# A nanobody against an Aha1-like domain, mutation by mutation

The starting design is a 121-residue nanobody that sits with all three CDR loops against its target, an Activator of Hsp90 ATPase homologue 1/2-like C-terminal domain-containing protein. Every structure and binding outcome here is computed; nothing is measured.

Target: MTDIEIDQFIAREPAAVWRALTEPELLARWWATGDIKPVVGHRFTLDMGSWGQQPCEVLEVEEGRLLSFTFAEGSLDTTITWRLEPEGAGTRLFLRHAGFAADSPALKGMGNGWPALIRRIEPALA

Starting design: QVQLVESGGRLVQTGGSLRLSCAASGDISSIFITGWFRQAPGKEREFVAAITVDKGGAYYADSVAGRFTISRDNAKNTVALQMNSLKPEDTAIYYCAAKESLLIDGEGEYWGQGTQVTVSS

Computed backbone of the complex, before any changes:
């Protein structure tokens, strides 16, 4: 298994969750500082704090529904994909983080870290 | 628990070279990245270099790029920092650090006690 796949309900409308994934000021509230933009081919970095910035490039955008970008070229060489689906008055947020080497220590560590990080999105939108 | 032990810090002259070593032990199964940080007197701790376990990618702070080389011996679970062309401003306590994930700063992070490097003019 080389992928992390998670889905989680967020009690905020899809447009708000989309902003949390695509606007730098909101992204920094729950995850990391970086000049993210929902534009295919846009290159940016995510500031992981003490350990420096991780290079990213946007691969795919469906406005309000899907954002995919490469993460950590040169160290992880993986892809993160966010997909949003309306669920009642809220959002079902899907994450796929793919491209890990088989039996990679990073697969275990990242898999353990994602659920707690995603739970920070809803409070960041309050 | 993960334990990190640094060695190799000592006094050297400007222009000299020094090799630091970091030995990792304990439950290292989810450690992805290991690196070196340093703290000079009166300054904040700063990043020096890091290397990944599975792909061996290395990256460096601008202040040491081209002078320092980080390397990993997977068989011995050690990481080394080769420091060349040393300058007085490289004087610091050098810390080995290891991390389980790049997602969240500070979580899944382990530190050694440090080793002193002093570069005399």
């Amino acid at each position: 298994m080389t992928d992390i796949e998670i889905d989680q309900f967020i009690a905020r409308e899809p447009a708000a969750v989309w902003r949390a994934l695509t606007e730098p000021e909101l992204l920094a509230r729950w995850w990391a500082t970086g000049d993210i933009k929902p534009v295919v081919g846009h290159r940016f970095t995510l500031d992981m704090g003490s350990w420096g910035q991780q290079p990213c490039e946007v691969l795919e955008v469906e406005e309000g529904r899907l954002l995919s970008f490469t993460f950590a070229e040169g160290s992880l060489d993986t892809t993160i994909t966010w997909r949003l689906e309306p669920e009642g008055a809220g959002t079902r947020l899907f994450l796929r983080h793919a491209g890990f080497a088989a039996d990679s220590p990073a697969l275990k560590g990242m898999g353990n870290g994602w659920p707690a990080l995603i739970r920070r999105i809803e409070p960041a939108l309050a | 628990q993960v334990q990190l032990v640094e060695s190799g810090g000592r006094l050297v002259q400007t222009g000299g070279s020094l090799r630091l070593s970091c030995a990792a032990s304990g439950d290292i199964s989810s450690i992805f990245i290991t690196g070196w940080f340093r703290q000079a007197p009166g300054k904040e701790r700063e990043f020096v270099a890091a290397i990944t376990v599975d792909k061996g990618g290395a990256y460096y702070a601008d202040s040491v790029a081209g002078r320092f080389t980080i390397s990993r011996d997977n068989a011995k679970n050690t990481v080394a920092l080769q420091m060349n062309s040393l300058k007085p401003e490289d004087t610091a306590i050098y810390y080995c650090a290891a991390k389980e994930s790049l997602l969240i700063d500070g979580e899944g992070e382990y530190w050694g006690q440090g080793t002193q490097v002093t570069v005399s003019s």

Numbering is sequential along each chain, with no antibody scheme. Binder I33, F37, A50, A97 and K99 surround target W51. Binder L103 lies against target W31, M110, W114 and L117, while binder E107 forms a salt bridge with target R120. Each candidate is built on the reference, the best design so far, and replaces it only if predicted to bind better.

## 1. I28T

Binder I28, in CDR1, has no lasting contact with the target. Is I28T a favourable mutation?

It is predicted to be neutral. Threonine finds no partner either, which probably explains why.

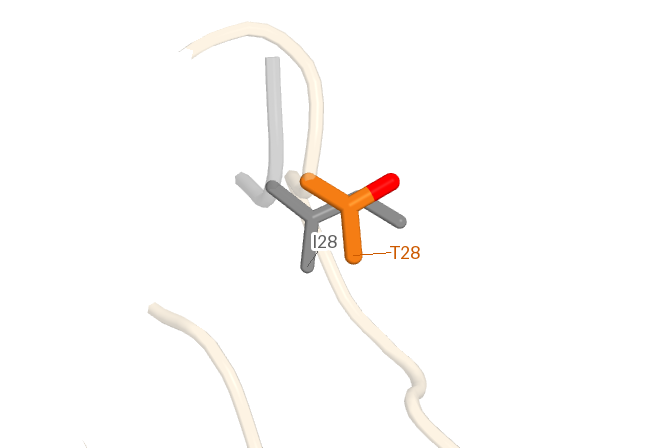
I28T, with the old side chain gray and the new one orange; target residues, blue elsewhere, are too distant to draw. Only one of the repeated predictions is pictured each time, with dashes for its possible hydrogen bonds; the text counts only contacts that most of the models share.

## 2. V53L

In CDR2, V53 rests against target P105. Might V53L be expected to bind more poorly?

No, binding should be similar. Leucine loses that contact, but new hydrogen bonds from binder T52 and Y59 may compensate.

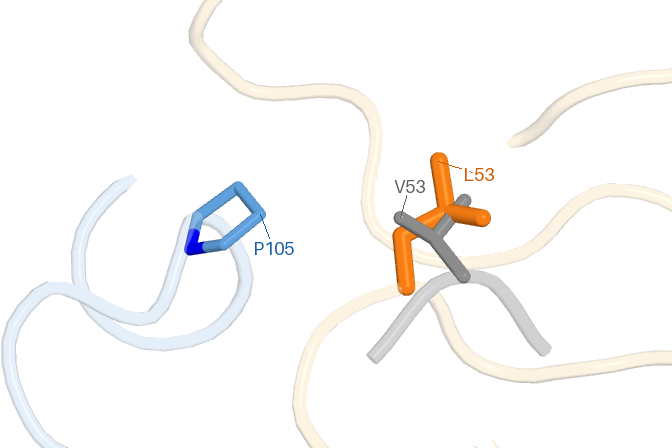
V53L beside target P105.

## 3. S29Y, A50L, T52V

CDR1's S29 hydrogen-bonds to target K108, while CDR2's A50 and T52 touch target W51 and S75 respectively. Would this candidate bind more weakly than the reference, or more strongly?

Far more weakly, by prediction. V52 keeps its contact, but Y29 and L50 only graze the target. The bond to K108 disappears, as does binder Y59's bond to the target W51 backbone. Both losses may matter, though no single mutation can be blamed.

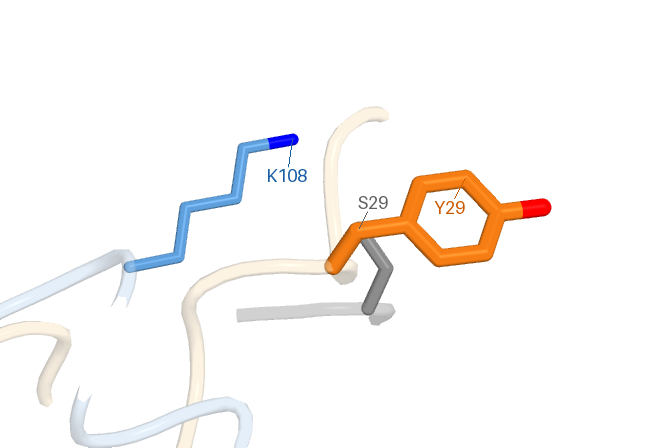
S29Y beside target K108.

## 4. E109V

CDR3's E109 hydrogen-bonds to target W51. Does E109V strengthen binding?

No, predicted binding gets much weaker. Valine hardly reaches the tryptophan, and its side chain cannot accept a hydrogen bond from the indole NH, suggesting that this polar link is important.

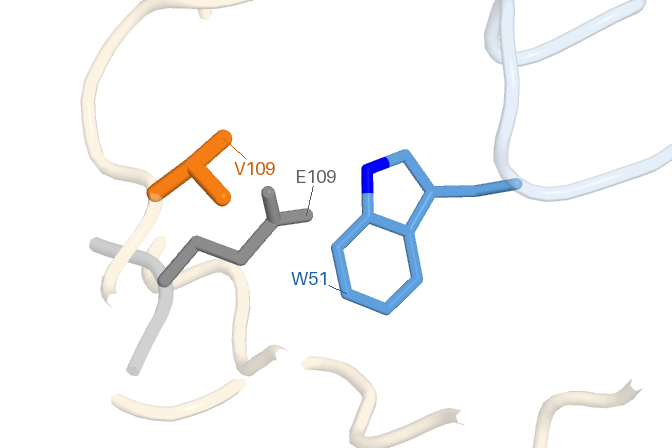
E109V beside target W51.

## 5. I33Y, D54I, A98L

CDR1's I33 leans on target W51, CDR3's A98 skims it, and CDR2's D54 hydrogen-bonds to target S104. What happens with all three mutations?

Modelled binding gets weaker. Y33 keeps its packing and adds a hydrogen bond to target Q54, L98 stays marginal, and I54 loses the serine bond. That loss is a plausible cause, but it is not isolated here.

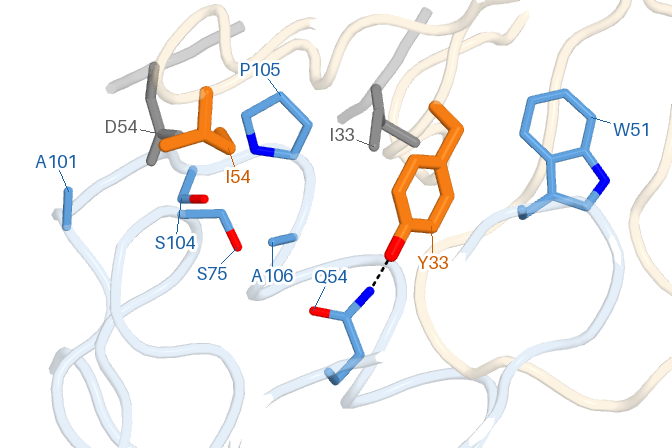
D54I and I33Y, with target residues including W51, Q54 and S104.

## 6. S30Q, T34M, Y59L

In CDR1, S30 touches target K108 and T34 brushes target W51, whose backbone hydrogen-bonds to CDR2's Y59. Could these mutations be called favourable?

No, they are predicted to be unfavourable. Q30 gains a hydrogen bond to target N112 and M34 remains peripheral, but the bonds from binder Y59 and S29 vanish, perhaps outweighing the gain.

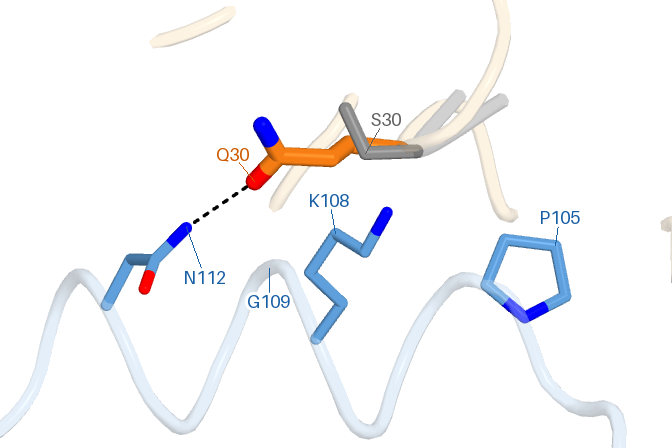
S30Q with target P105, K108, G109 and N112.

## 7. L102F

CDR3's L102 nestles against target Q54, L76 and M110. Might L102F bind more poorly?

No, similar binding is expected. The ring keeps those partners and also reaches target F71 and A72. The site seems to accept a larger hydrophobic group without rewarding it.

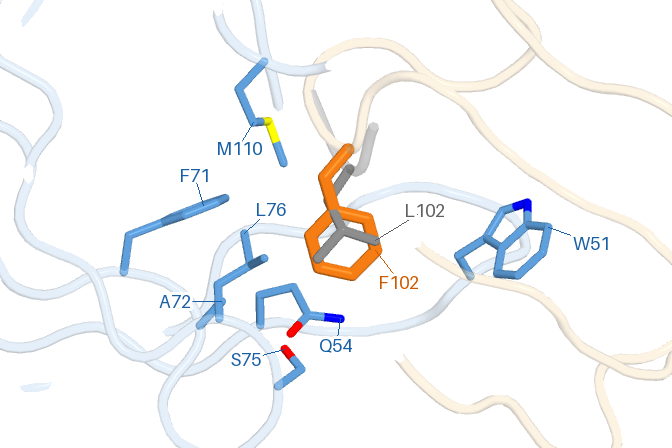
L102F among target residues including Q54, F71, A72, L76 and M110.

## 8. F32L

CDR1's F32 lies against target L76 and A106. Would F32L bind more weakly or more strongly?

More strongly, the prediction says, and it becomes the reference. Leucine keeps both contacts and adds target P105 and M110, while binder T52 and D54 gain contacts too. A smaller side chain may let CDR2 settle closer.

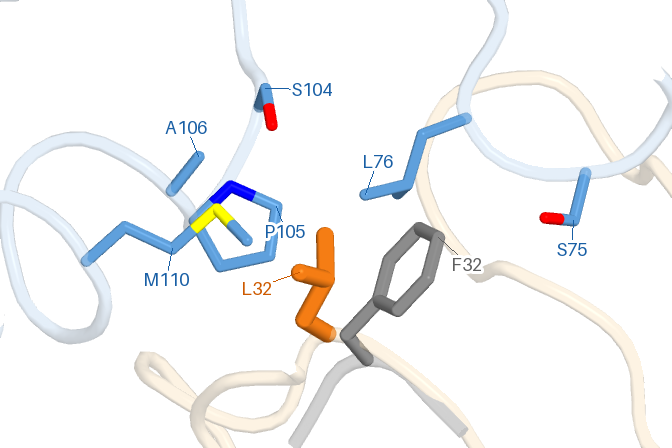
F32L among target residues including L76, P105, A106 and M110.

## 9. S101D

CDR3's S101 touches target M110. Does S101D strengthen binding?

Yes, computed binding improves, and the mutation joins F32L in the reference. Aspartate touches the same methionine, so the contacts do not explain the gain.

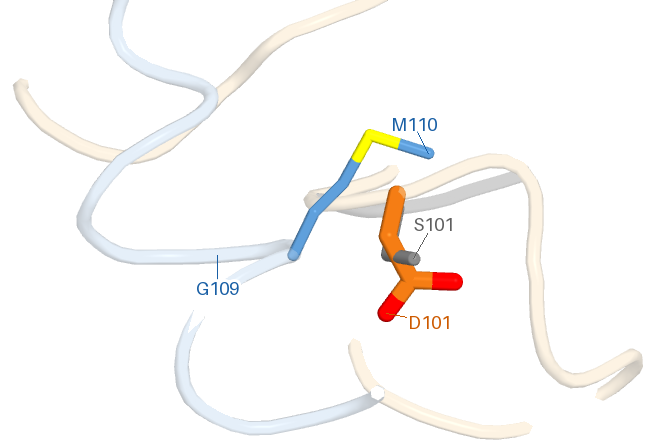
S101D with target G109 and M110.

## 10. I31W, A50F, D105V

CDR1's I31 grazes target P105, and CDR2's A50 meets target W51. CDR3's D105 lies along target M48 and G49 and hydrogen-bonds to target S50. What happens if all three change?

Binding is predicted to weaken. W31 stays marginal and F50 adds target S75, while V105 retains only target M48. Lost hydrogen bonding may contribute, as may extra bulk at binder position 50.

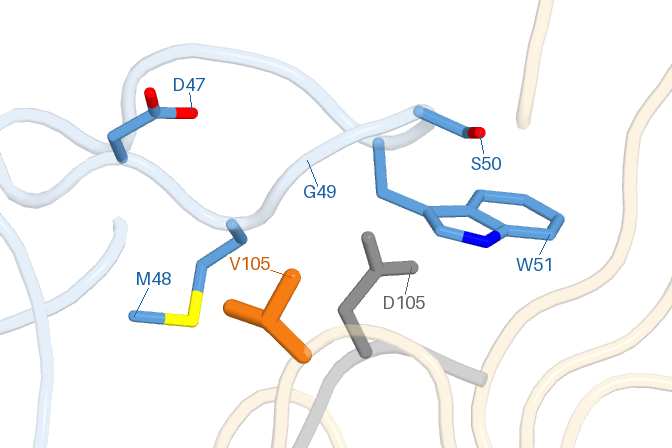
D105V beside target residues D47 through W51.

## 11. L32A, T34Q, V53L

Binder L32 contacts target L76, P105, A106 and M110. Binder T34 skims target W51, and binder V53 rests on target P105. Is this combination favourable?

Yes, the predicted gain is large, and all three mutations enter the reference. A32 keeps target A106 and M110, Q34 remains peripheral, and L53 holds target P105 while forming a backbone-to-backbone hydrogen bond with target A106. Binder D54 also packs more widely. Since V53L alone is neutral, alanine may be making room for CDR2, though the contributions are not separated.

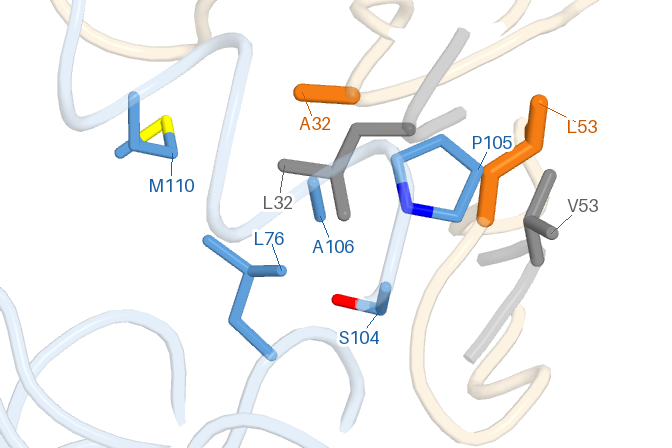
L32A and V53L with target L76, S104, P105, A106 and M110.

## 12. S29R

Binder S29 now only brushes target P105 and K108. Might S29R bind more poorly?

No, modelled binding is about the same. Arginine is just as loosely engaged, and its charge can probably stay in solvent, clear of the lysine.

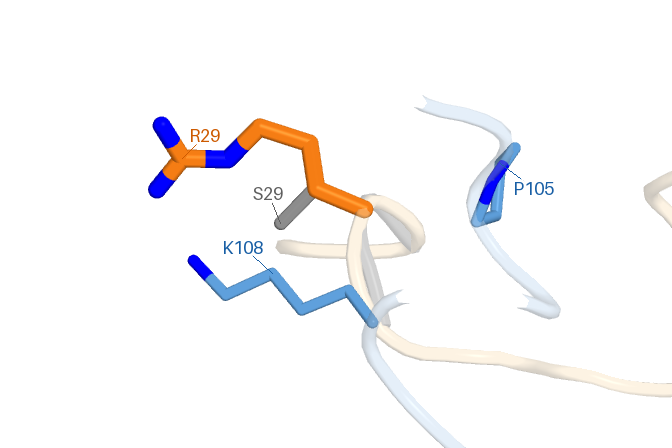
S29R with target P105 and K108.

## 13. E100Y

CDR3's E100 scarcely reaches target G109 and M110. Would E100Y bind more weakly or more strongly?

Probably neither; the predictions are roughly equal. Tyrosine remains on the fringe, apparently with no surface to bury its ring against.

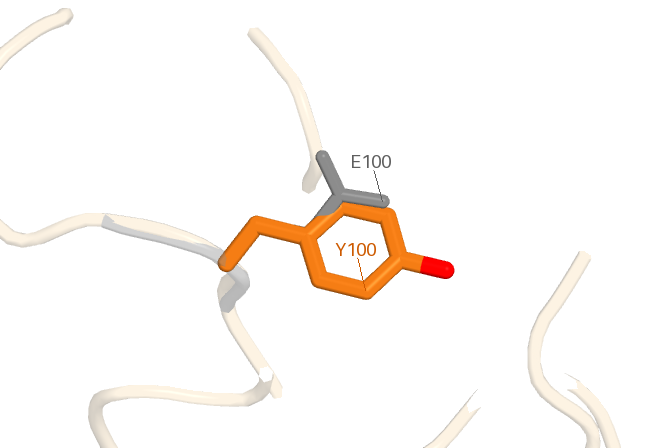
E100Y, with no target residue near enough to draw.

## 14. S30F, G35K, L102W

In CDR1, S30 touches target K108 and G35 grazes target W51. Binder L102 sits among target M48, Q54, L76 and M110. Do these mutations strengthen binding?

No, predicted binding is far weaker. The candidate cannot be placed reliably on the target, so its contacts are unknown. Three larger side chains may overcrowd the interface or disturb the nanobody itself.

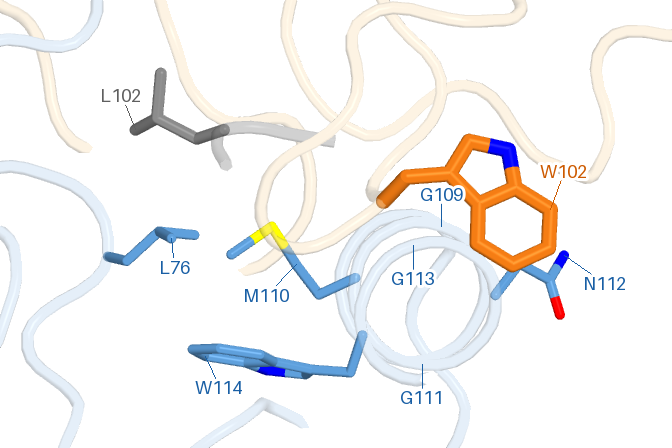
L102W laid onto the reference's pose, with target residues including L76, M110 and W114.

## 15. A32F

Binder A32 touches target A106 and M110. What happens if phenylalanine returns?

Computed binding falls sharply. The ring adds target L76 and P105, yet binder L53 loses both its packing and its backbone bond, and binder D54 leaves target F100. Bulk here appears to displace CDR2, costing more than the ring's own contacts provide.

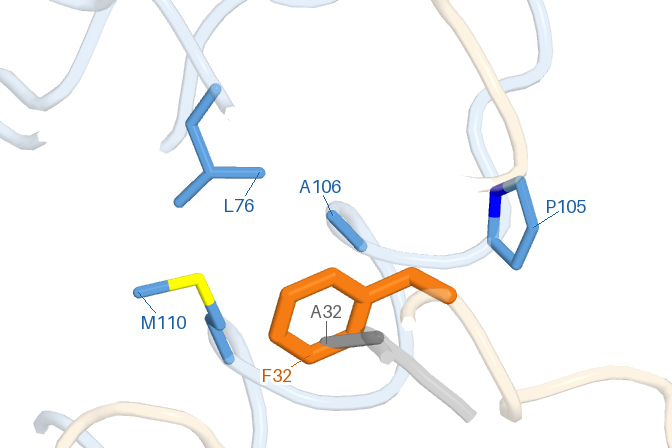
A32F with target L76, P105, A106 and M110.

## 16. D54L

Binder D54 fits against target L76, F100 and A106 and hydrogen-bonds to target S104 and the A101 backbone. Is D54L favourable?

No, it is predicted to be unfavourable. Leucine still contacts target L76, F100 and A101, but aspartate's hydrogen bonds go, along with binder L53's backbone bond. A similar shape seems insufficient without the carboxylate.

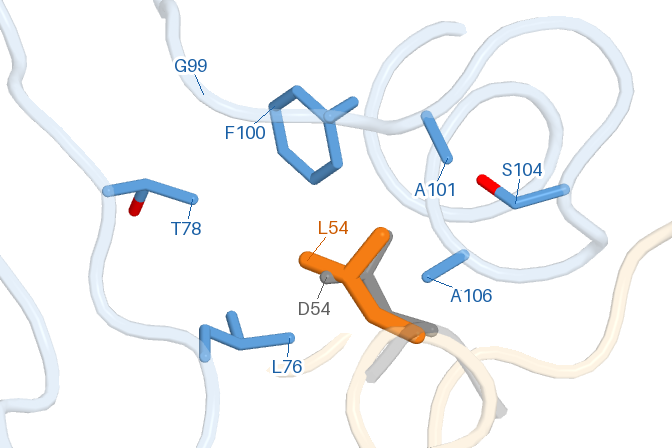
D54L among target residues including L76, F100, A101 and S104.

## 17. I33V

Binder I33 leans on target W51. Might the shorter valine bind more poorly?

No, binding is expected to be similar. Valine still reaches the tryptophan, so the missing carbon appears dispensable.

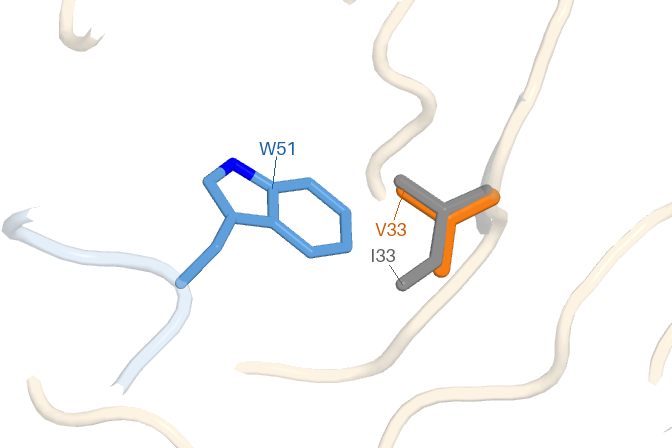
I33V beside target W51.

## 18. D54V

Binder D54 links CDR2 to target A101 and S104 through hydrogen bonds. Would D54V bind more weakly than the reference, or more strongly?

Much more weakly, in the prediction. Valine holds no lasting contact, and binder L53's backbone bond is lost again. It probably fares worse than leucine because it gives up the packing as well as the hydrogen bonds.

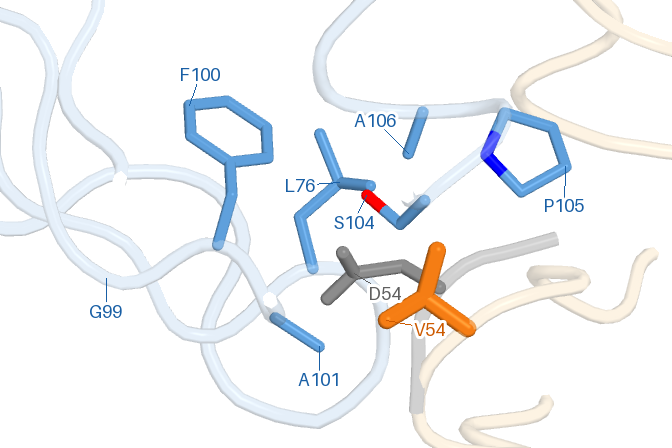
D54V among target residues including F100, A101, S104 and A106.

## What does this target want from a binder?

The best design is candidate 11, which carries F32A, T34Q, V53L and S101D relative to the start and is predicted to bind far better.

Final design: QVQLVESGGRLVQTGGSLRLSCAASGDISSIAIQGWFRQAPGKEREFVAAITLDKGGAYYADSVAGRFTISRDNAKNTVALQMNSLKPEDTAIYYCAAKEDLLIDGEGEYWGQGTQVTVSS

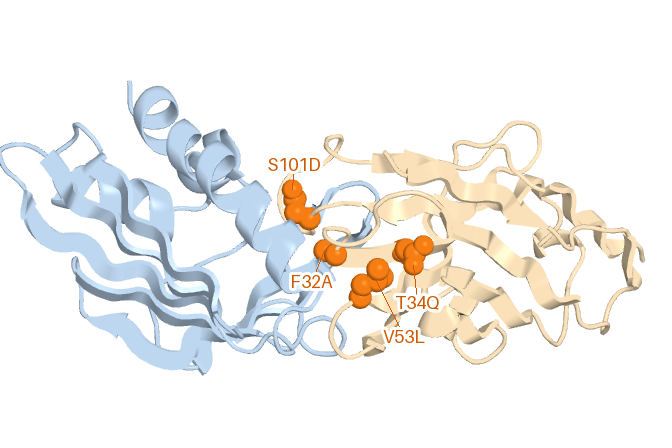
The final complex, with the target pale blue, the binder pale orange and side chains that differ from the start as orange spheres.

The predictions favour enclosing target W51 with binder I33, F37, F47, A50, A97 and K99, together with hydrogen bonds from binder E109 and, less certainly, Y59. Valine also serves at position 33.

Near target F100 to A106, they favour a small residue at binder position 32 and aspartate at 54, a combination in which binder L53 can bond backbone to backbone with the target.

In CDR3, aspartate is preferred to serine at 101 for unclear reasons, and 102 accepts leucine or phenylalanine. Hydrophobic L103 and I104 and the E107 salt bridge persist in the modelled interface, though none is tested by mutation.

The predictions argue against bulk at binder position 32 and against hydrophobic replacements for D54 or E109. The same caution may apply to Y59 and D105, which change only alongside other residues. Single mutations at the peripheral binder positions 28, 29 and 100 make little predicted difference.